Student: The target is the DNA starvation/stationary phase protection protein from Gracilibacteria bacterium: MMNEETKNLSTSALNHLLAAFTVTAQNARFCHWNVVGPVFEDNHEMFEDLYTFLAESIDEIAERVRALQEFPMSKLADYLTETSLQEYSLPMTAPQMQGAVLKDLEHISDEMHTFIKNTEDDHVTQDLIIGLKKEIEKKAWMFRAMLGK

The starting minibinder is: MFYAAMLELIMAARAGDEEGAEKAVKAALKALEEMIERKHYYSAENAKQFLRRVLRRYPKYPFLRRVLKEL

Co-folded model of the target and the binder:
């Protein structure tokens, strides 16, 4: 049986991640809509792949919060206040978009590292975060490769 | 910032770090005030109730007890 402290840690980590993923998904949509230049097709698809993954992940995170009998953060304005991630604005070149997304994915991955430790007593939540971190790092590698890094 | 602050609060209180817990609860309260200022009353009430539940678990910290009474 999960004690309340463990549940409160999981709820807090998941709600923070929900905010970060939501803002990142919209930034990926922003990039998908606005990217131009010689590698347009690859960038267009990579940004779409990212926000599609994040949309599915957002649902999984929110449903885990509900399974813990807590309420997921559900307001767009609250997401923007919760996360330190910033919305993008034009002008941005394709490399600037790739770099901004990469930086944000690396930031999220670092937060997830901490959350994996914080949720060590809730194995189900920890497993979910581990699986999502694996995919976040895979996406980060793809953007890093696009930048020649 | 509310949930990031709540994580810090719980971890600090769990570790016996009273100064860290005080800093974290102040950050959580500031985030709650911002929800109220933006008229996000449903969100603010949910956050306030969560904060109350967390604070009840750490009665040995005088500052946290004071915050709980004033909520």
């Amino acid at each position: 049986m999960m004690n309340e402290e463990t549940k409160n840690l999981s709820t807090s980590a998941l709600n923070h991640l929900l905010a970060a993923f939501t803002v990142t998904a919209q930034n990926a949509r922003f990039c998908h809509w606005n990217v131009v230049g010689p590698v347009f097709e690859d960038n267009h698809e990579m940004f779409e792949d990212l926000y599609t993954f994040l949309a599915e992940s957002i649902d999984e995170i929110a449903e885990r919060v509900r399974a813990l009998q807590e309420f997921p953060m559900s307001k767009l304005a609250d997401y923007l206040t919760e996360t330190s991630l910033q919305e993008y604005s034009l002008p941005m070149t394709a490399p600037q978009m790739q770099g901004a997304v990469l930086k944000d994915l690396e930031h999220i991955s670092d937060e997830m590292h901490t959350f994996i430790k914080n949720t060590e007593d809730d194995h189900v939540t920890q497993d979910l975060i581990i699986g999502l971190k694996k995919e976040i790092e895979k996406k980060a590698w793809m953007f890093r490769a696009m930048l020649g890094k | 910032m509310f949930y990031a602050a709540m994580l810090e609060l719980i971890m600090a209180a769990r570790a016996g770090d009273e100064e860290g817990a005080e800093k974290a609860v102040k950050a959580a309260l500031k985030a709650l005030e911002e929800m109220i200022e933006r008229k996000h009353y449903y969100s603010a009430e949910n956050a306030k109730q969560f904060l109350r539940r967390v604070l009840r678990r750490y009665p040995k910290y005088p500052f946290l007890r004071r915050v709980l009474k004033e909520l």

Tutor: All structures and binding effects here are predicted, and none are measured.

Student: What happens with M1R and F50K together?

Tutor: The modelled interface deteriorates sharply, and the binder cannot be placed reliably. Before, M1 made backbone hydrogen bonds to target T81 and E82, while F50 lay against target N8 and T11. Either new positive charge could be responsible.

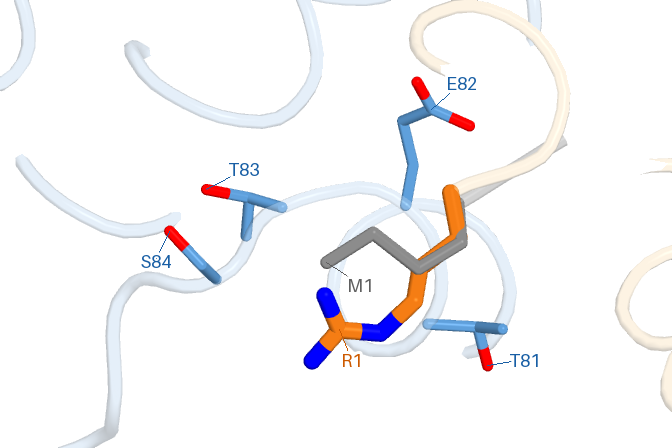
M1R near target T81 and E82, with the old side chain gray, the new one orange and target residues blue. In every panel, a dashed line is a polar contact in that particular model; the text follows the consensus of the predictions, so the two can differ.

Student: What about Y3L with M35K?

Tutor: This design is far less likely to bind, by the model, and its position is uncertain. Y3 rested against target S12, N15, M73 and E82, whereas M35 only grazed target D78. Losing the broad aromatic ring is the likelier cause, though the pair cannot be separated.

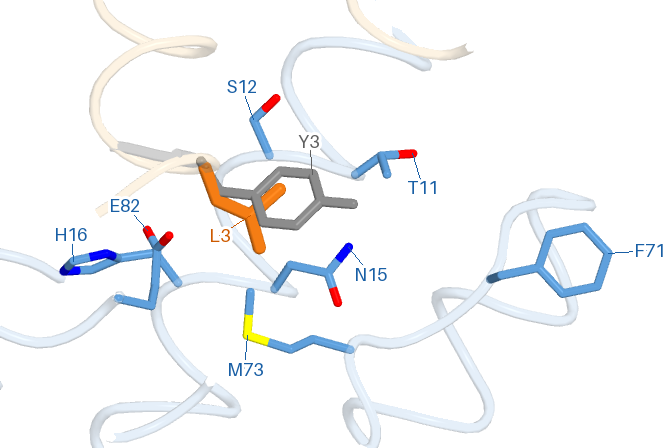
Y3L, overlaid on the earlier design's pose, near target S12, N15, M73 and E82.

Student: And H40Q with N46Q?

Tutor: The modelled interaction gets stronger, making this the best design so far. Q40 keeps histidine's hydrogen bond to target D78 and adds one to the backbone of target A77, perhaps through its flexible amide. Position 46 has no lasting contact either way, so Q40 probably matters more, but both substitutions carry forward.

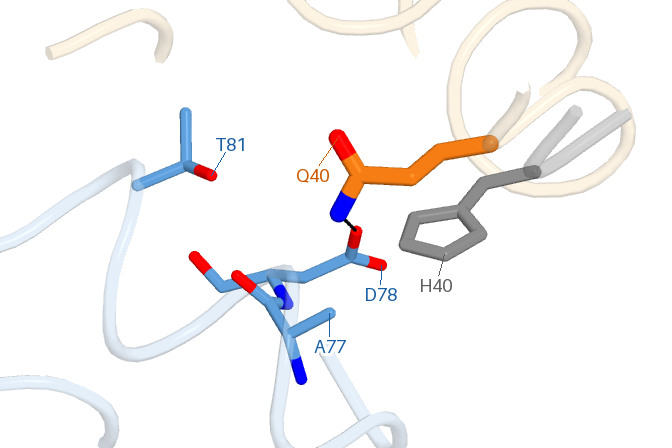
H40Q beside target A77, D78 and T81.

Student: How do L7F and R14S fare on that design?

Tutor: Predicted affinity stays about level, so neither is kept. F7 touches the same target residues as leucine: L9, S12, A13, F115 and N118. S14 gives up arginine's salt bridges to target E5 and D121, while binder A4 and Q40 gain contacts. Gains and losses may cancel.

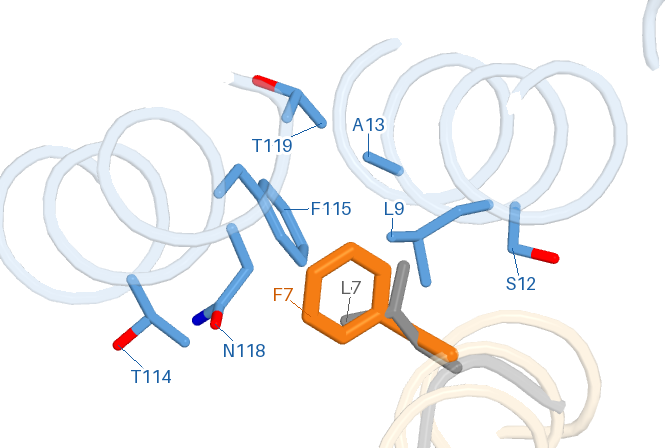
L7F among target L9, A13, F115 and N118.

Student: What does F2K with Y58H do?

Tutor: It is expected to reduce affinity greatly, and no dependable placement emerges. F2 bonded to target E82 through its backbone, and Y58 hydrogen-bonded to target E5. Lysine has the same backbone, so these contacts alone do not explain the drop.

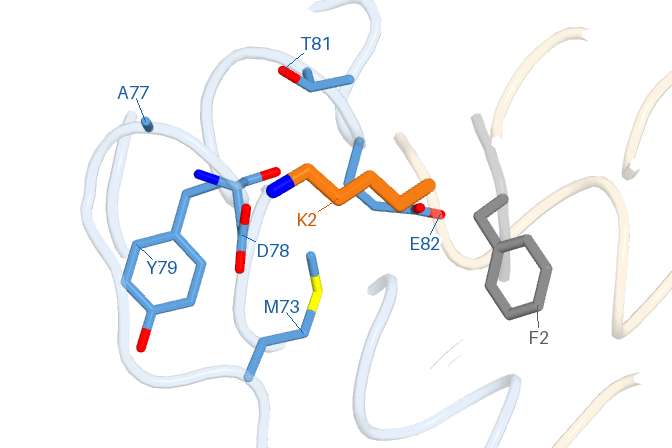
F2K, overlaid on the earlier design's pose, near target M73, T81 and E82.

Student: What about I10Y alone?

Tutor: The modelled interaction gets weaker. Isoleucine nestled against target E5, N8 and L9, and tyrosine loses N8. Binder M11 also parts from target L9 and N118, suggesting that the larger ring props this end of the first helix away.

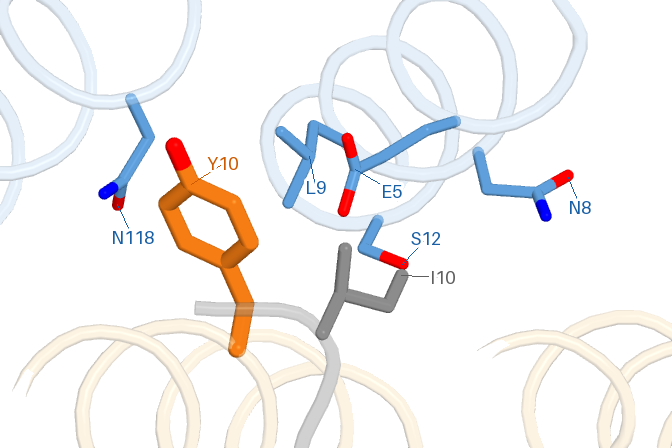
I10Y beside target E5, N8 and L9.

Student: And M1F?

Tutor: By the model, the design is much less likely to bind. Yet the backbone bonds to target T81 and E82 persist, and the ring adds contact with target S84. A rigid, bulky side chain may fit poorly here, but the contacts do not show why.

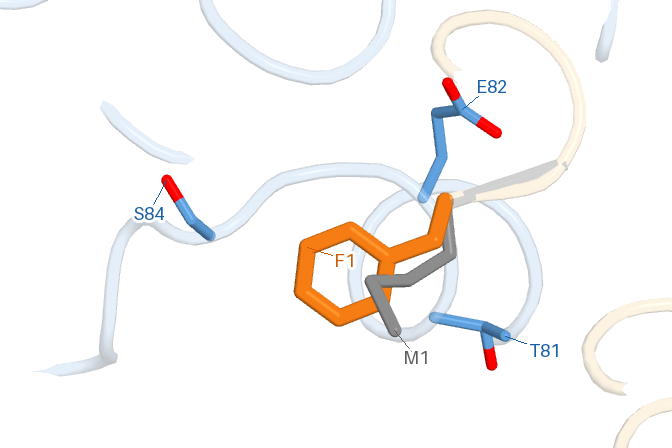
M1F beside target T81, E82 and S84.

Student: What comes of A4K with R38W?

Tutor: The modelled interface deteriorates. K4 keeps the backbone bond to target E82, reaches target H16 and forms a salt bridge with target E111. R38 was only brushing target T81, and W38 makes no persistent contact. Confining a charge can cost more than a salt bridge repays, although tryptophan could equally be the cause.

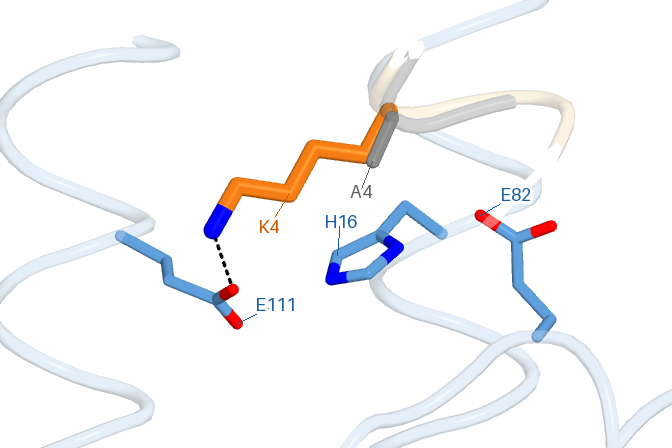
A4K near target H16, E82 and E111.

Student: How about Q40R and Y58W?

Tutor: The modelled interaction hardly changes. R40 trades glutamine's hydrogen bonds for a salt bridge to target D78, a hydrogen bond to target T81 and contact with target A77. W58 leans on target E5 without tyrosine's hydrogen bond, and binder R14 loses its grip on E5. The exchanges seem to balance, and neither substitution stays.

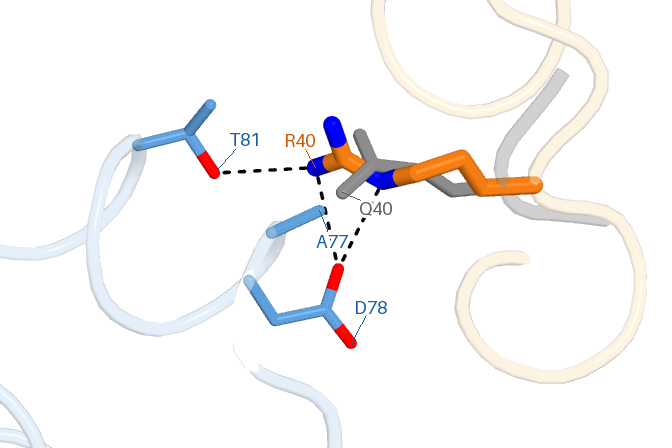
Q40R beside target A77, D78 and T81.

Student: What does R38L do?

Tutor: It leaves predicted affinity much the same and is set aside. Leucine, like arginine, only skims target T81. Binder E34 now touches T81, and Q40 moves its hydrogen bond there from target D78. The charge at position 38 appears dispensable.

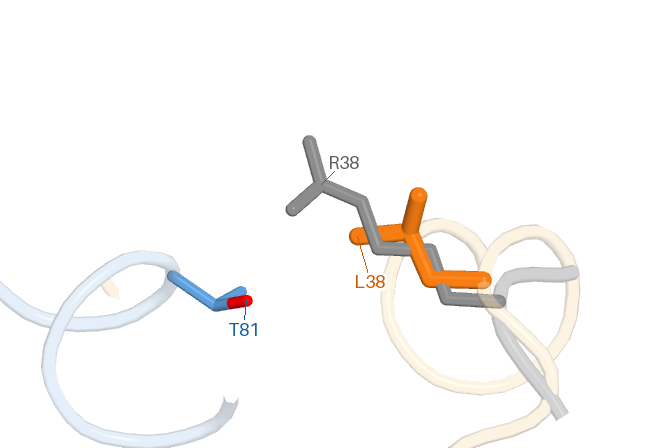
R38L near target T81.

Student: And M1R with R14Q?

Tutor: The modelled interaction gets much weaker. R1 retains the backbone bonds, while Q14 replaces the salt bridges to target E5 and D121 with a hydrogen bond to E5. Since the design with R14S held level, suspicion falls on M1R, though it is not isolated.

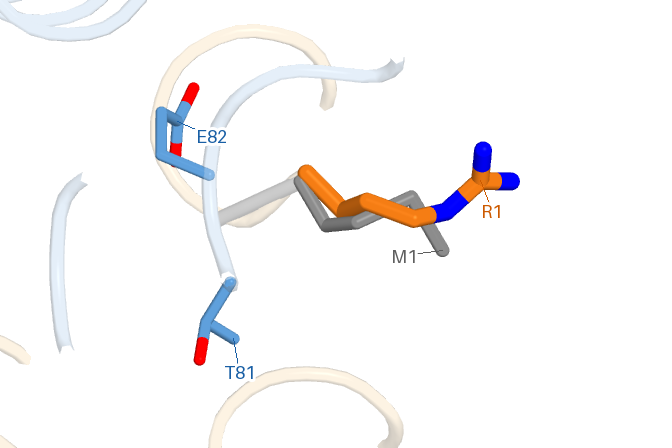
M1R beside target T81 and E82.

Student: What about M1I with F50P?

Tutor: A large loss of affinity is expected, with no trustworthy arrangement on the target. Proline removes the ring that covered target N8 and T11 and may disrupt the binder's third helix. Branched isoleucine might also crowd the backbone bonds at position 1.

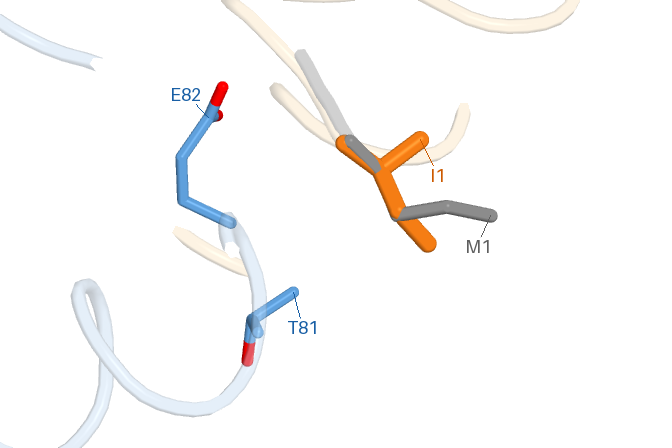
M1I near target T81 and E82.

Student: How does R14L fare alone?

Tutor: The design is about as likely to bind, by the model, and is not kept. Leucine still touches target E5 but cannot form the salt bridges to it and D121. Binder R57 now pairs with E5, perhaps compensating, while Y58 loses its hydrogen bond there.

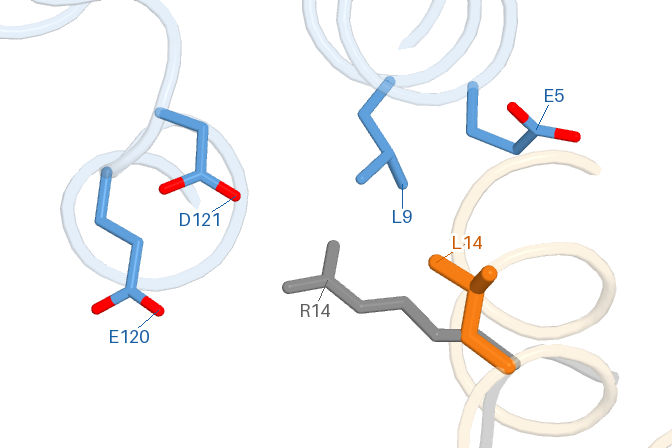
R14L near target E5, L9 and D121.

Student: What happens with A4L?

Tutor: The modelled interface improves, and this becomes the best design so far. Leucine preserves the backbone bond to target E82 and settles against target H16 and F115, although binder L7 loses touch with target L9. It probably fills space that alanine left open, without bringing lysine's charge.

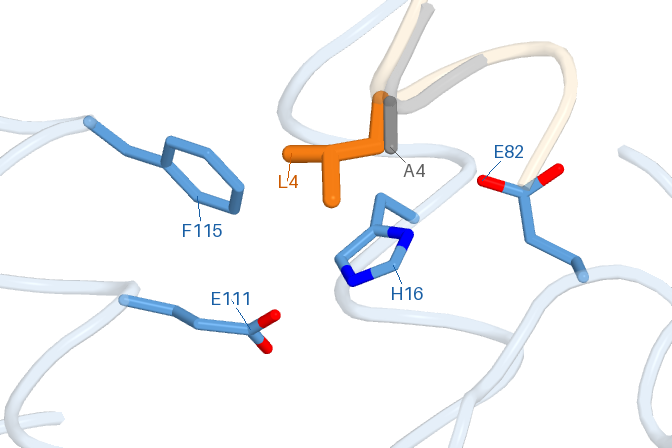
A4L beside target H16, E82 and F115.

Student: With L4 in place, what does F50H do?

Tutor: It is expected to reduce affinity. Phenylalanine sat against target N8 and T11, but histidine only grazes target N8 and S12, and binder Y58 no longer leans on target E5. The smaller, more polar ring seems to cover this surface less well.

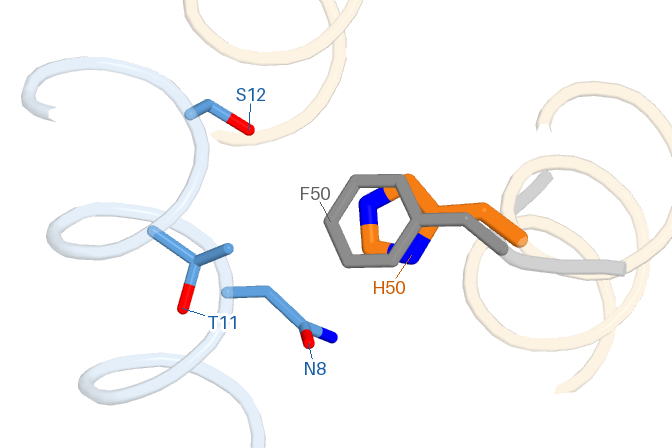
F50H near target N8, T11 and S12.

Student: And M1A?

Tutor: The modelled interface is essentially as good as before, so methionine stays. Alanine keeps the backbone bonds to target E82 while losing the bond to target T81 and methionine's contact with target S84. This position apparently works mainly through its backbone, which a small side chain leaves free.

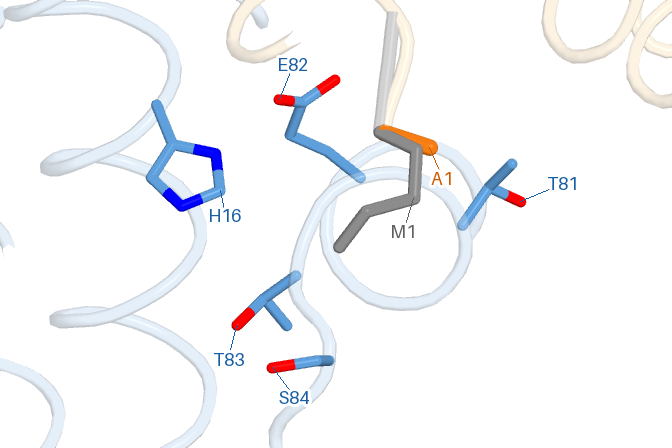
M1A near target T81, E82 and S84.

Student: What about L7F with M11V?

Tutor: Together they are expected to enhance affinity, and both are kept. Compared with leucine, F7 gains target L9 and T114, loses S12, and retains A13, F115 and N118. V11 keeps target N118 but releases L9. Binder R14 switches its salt bridge from target D121 to E120 and hydrogen-bonds to N118. Valine may make room for the ring, but neither substitution is isolated, and L7F with R14S brought no gain.

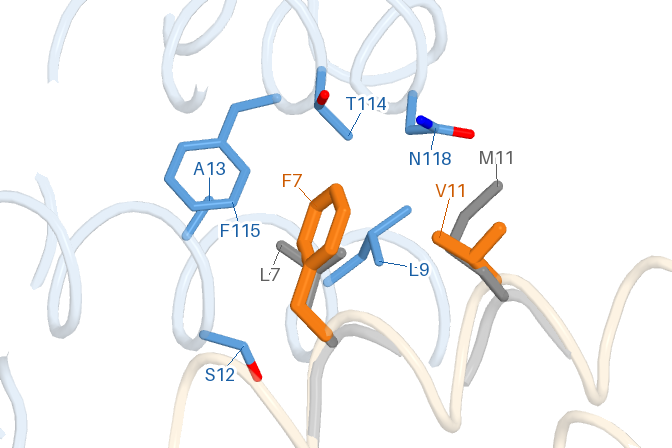
L7F and M11V near target L9, T114, F115 and N118.

Student: Which design is best overall?

Tutor: That last one, carrying A4L, L7F, M11V, H40Q and N46Q. Its interface is confidently predicted, and by the model it is far more likely to bind than the starting design.

Its sequence is: MFYLAMFELIVAARAGDEEGAEKAVKAALKALEEMIERKQYYSAEQAKQFLRRVLRRYPKYPFLRRVLKEL

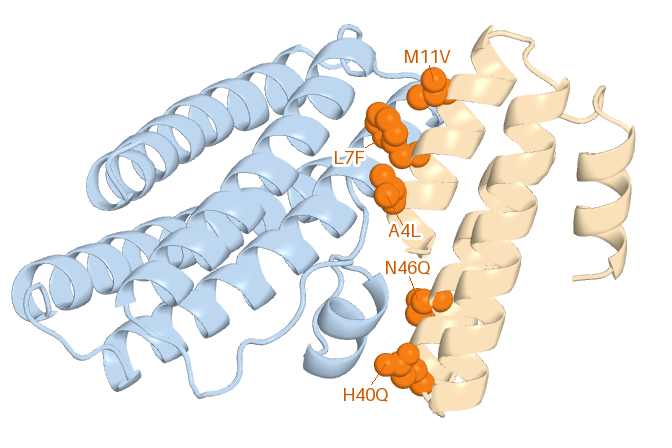
The final complex, with the target pale blue, the binder pale orange and side chains that differ from the start as orange spheres.

Student: So what does this target want from a binder?

Tutor: The predictions favor a binder whose first four residues offer backbone hydrogen bonds to target E82, with methionine or alanine at position 1. The first helix then supplies a largely nonpolar face: Y3 against target N15 and M73, L4 against H16 and F115, compact I10 against N8 and L9, and F7 paired with V11 near N118. Binder F50 covers target N8 and T11.

Around this core, the predictions favor polar partners: Q40 and S43 for the target stretch from A77 to T81, and R53, R57 and Y58 for acidic target E4, E5 and E70. Binder positions 14 and 38 tolerate losing their charge.

They disfavor phenylalanine at position 1, tyrosine at 10 and histidine at 50. Paired substitutions also cast doubt on arginine or isoleucine at 1, lysine at 4, and removing the aromatic rings at 2 and 3.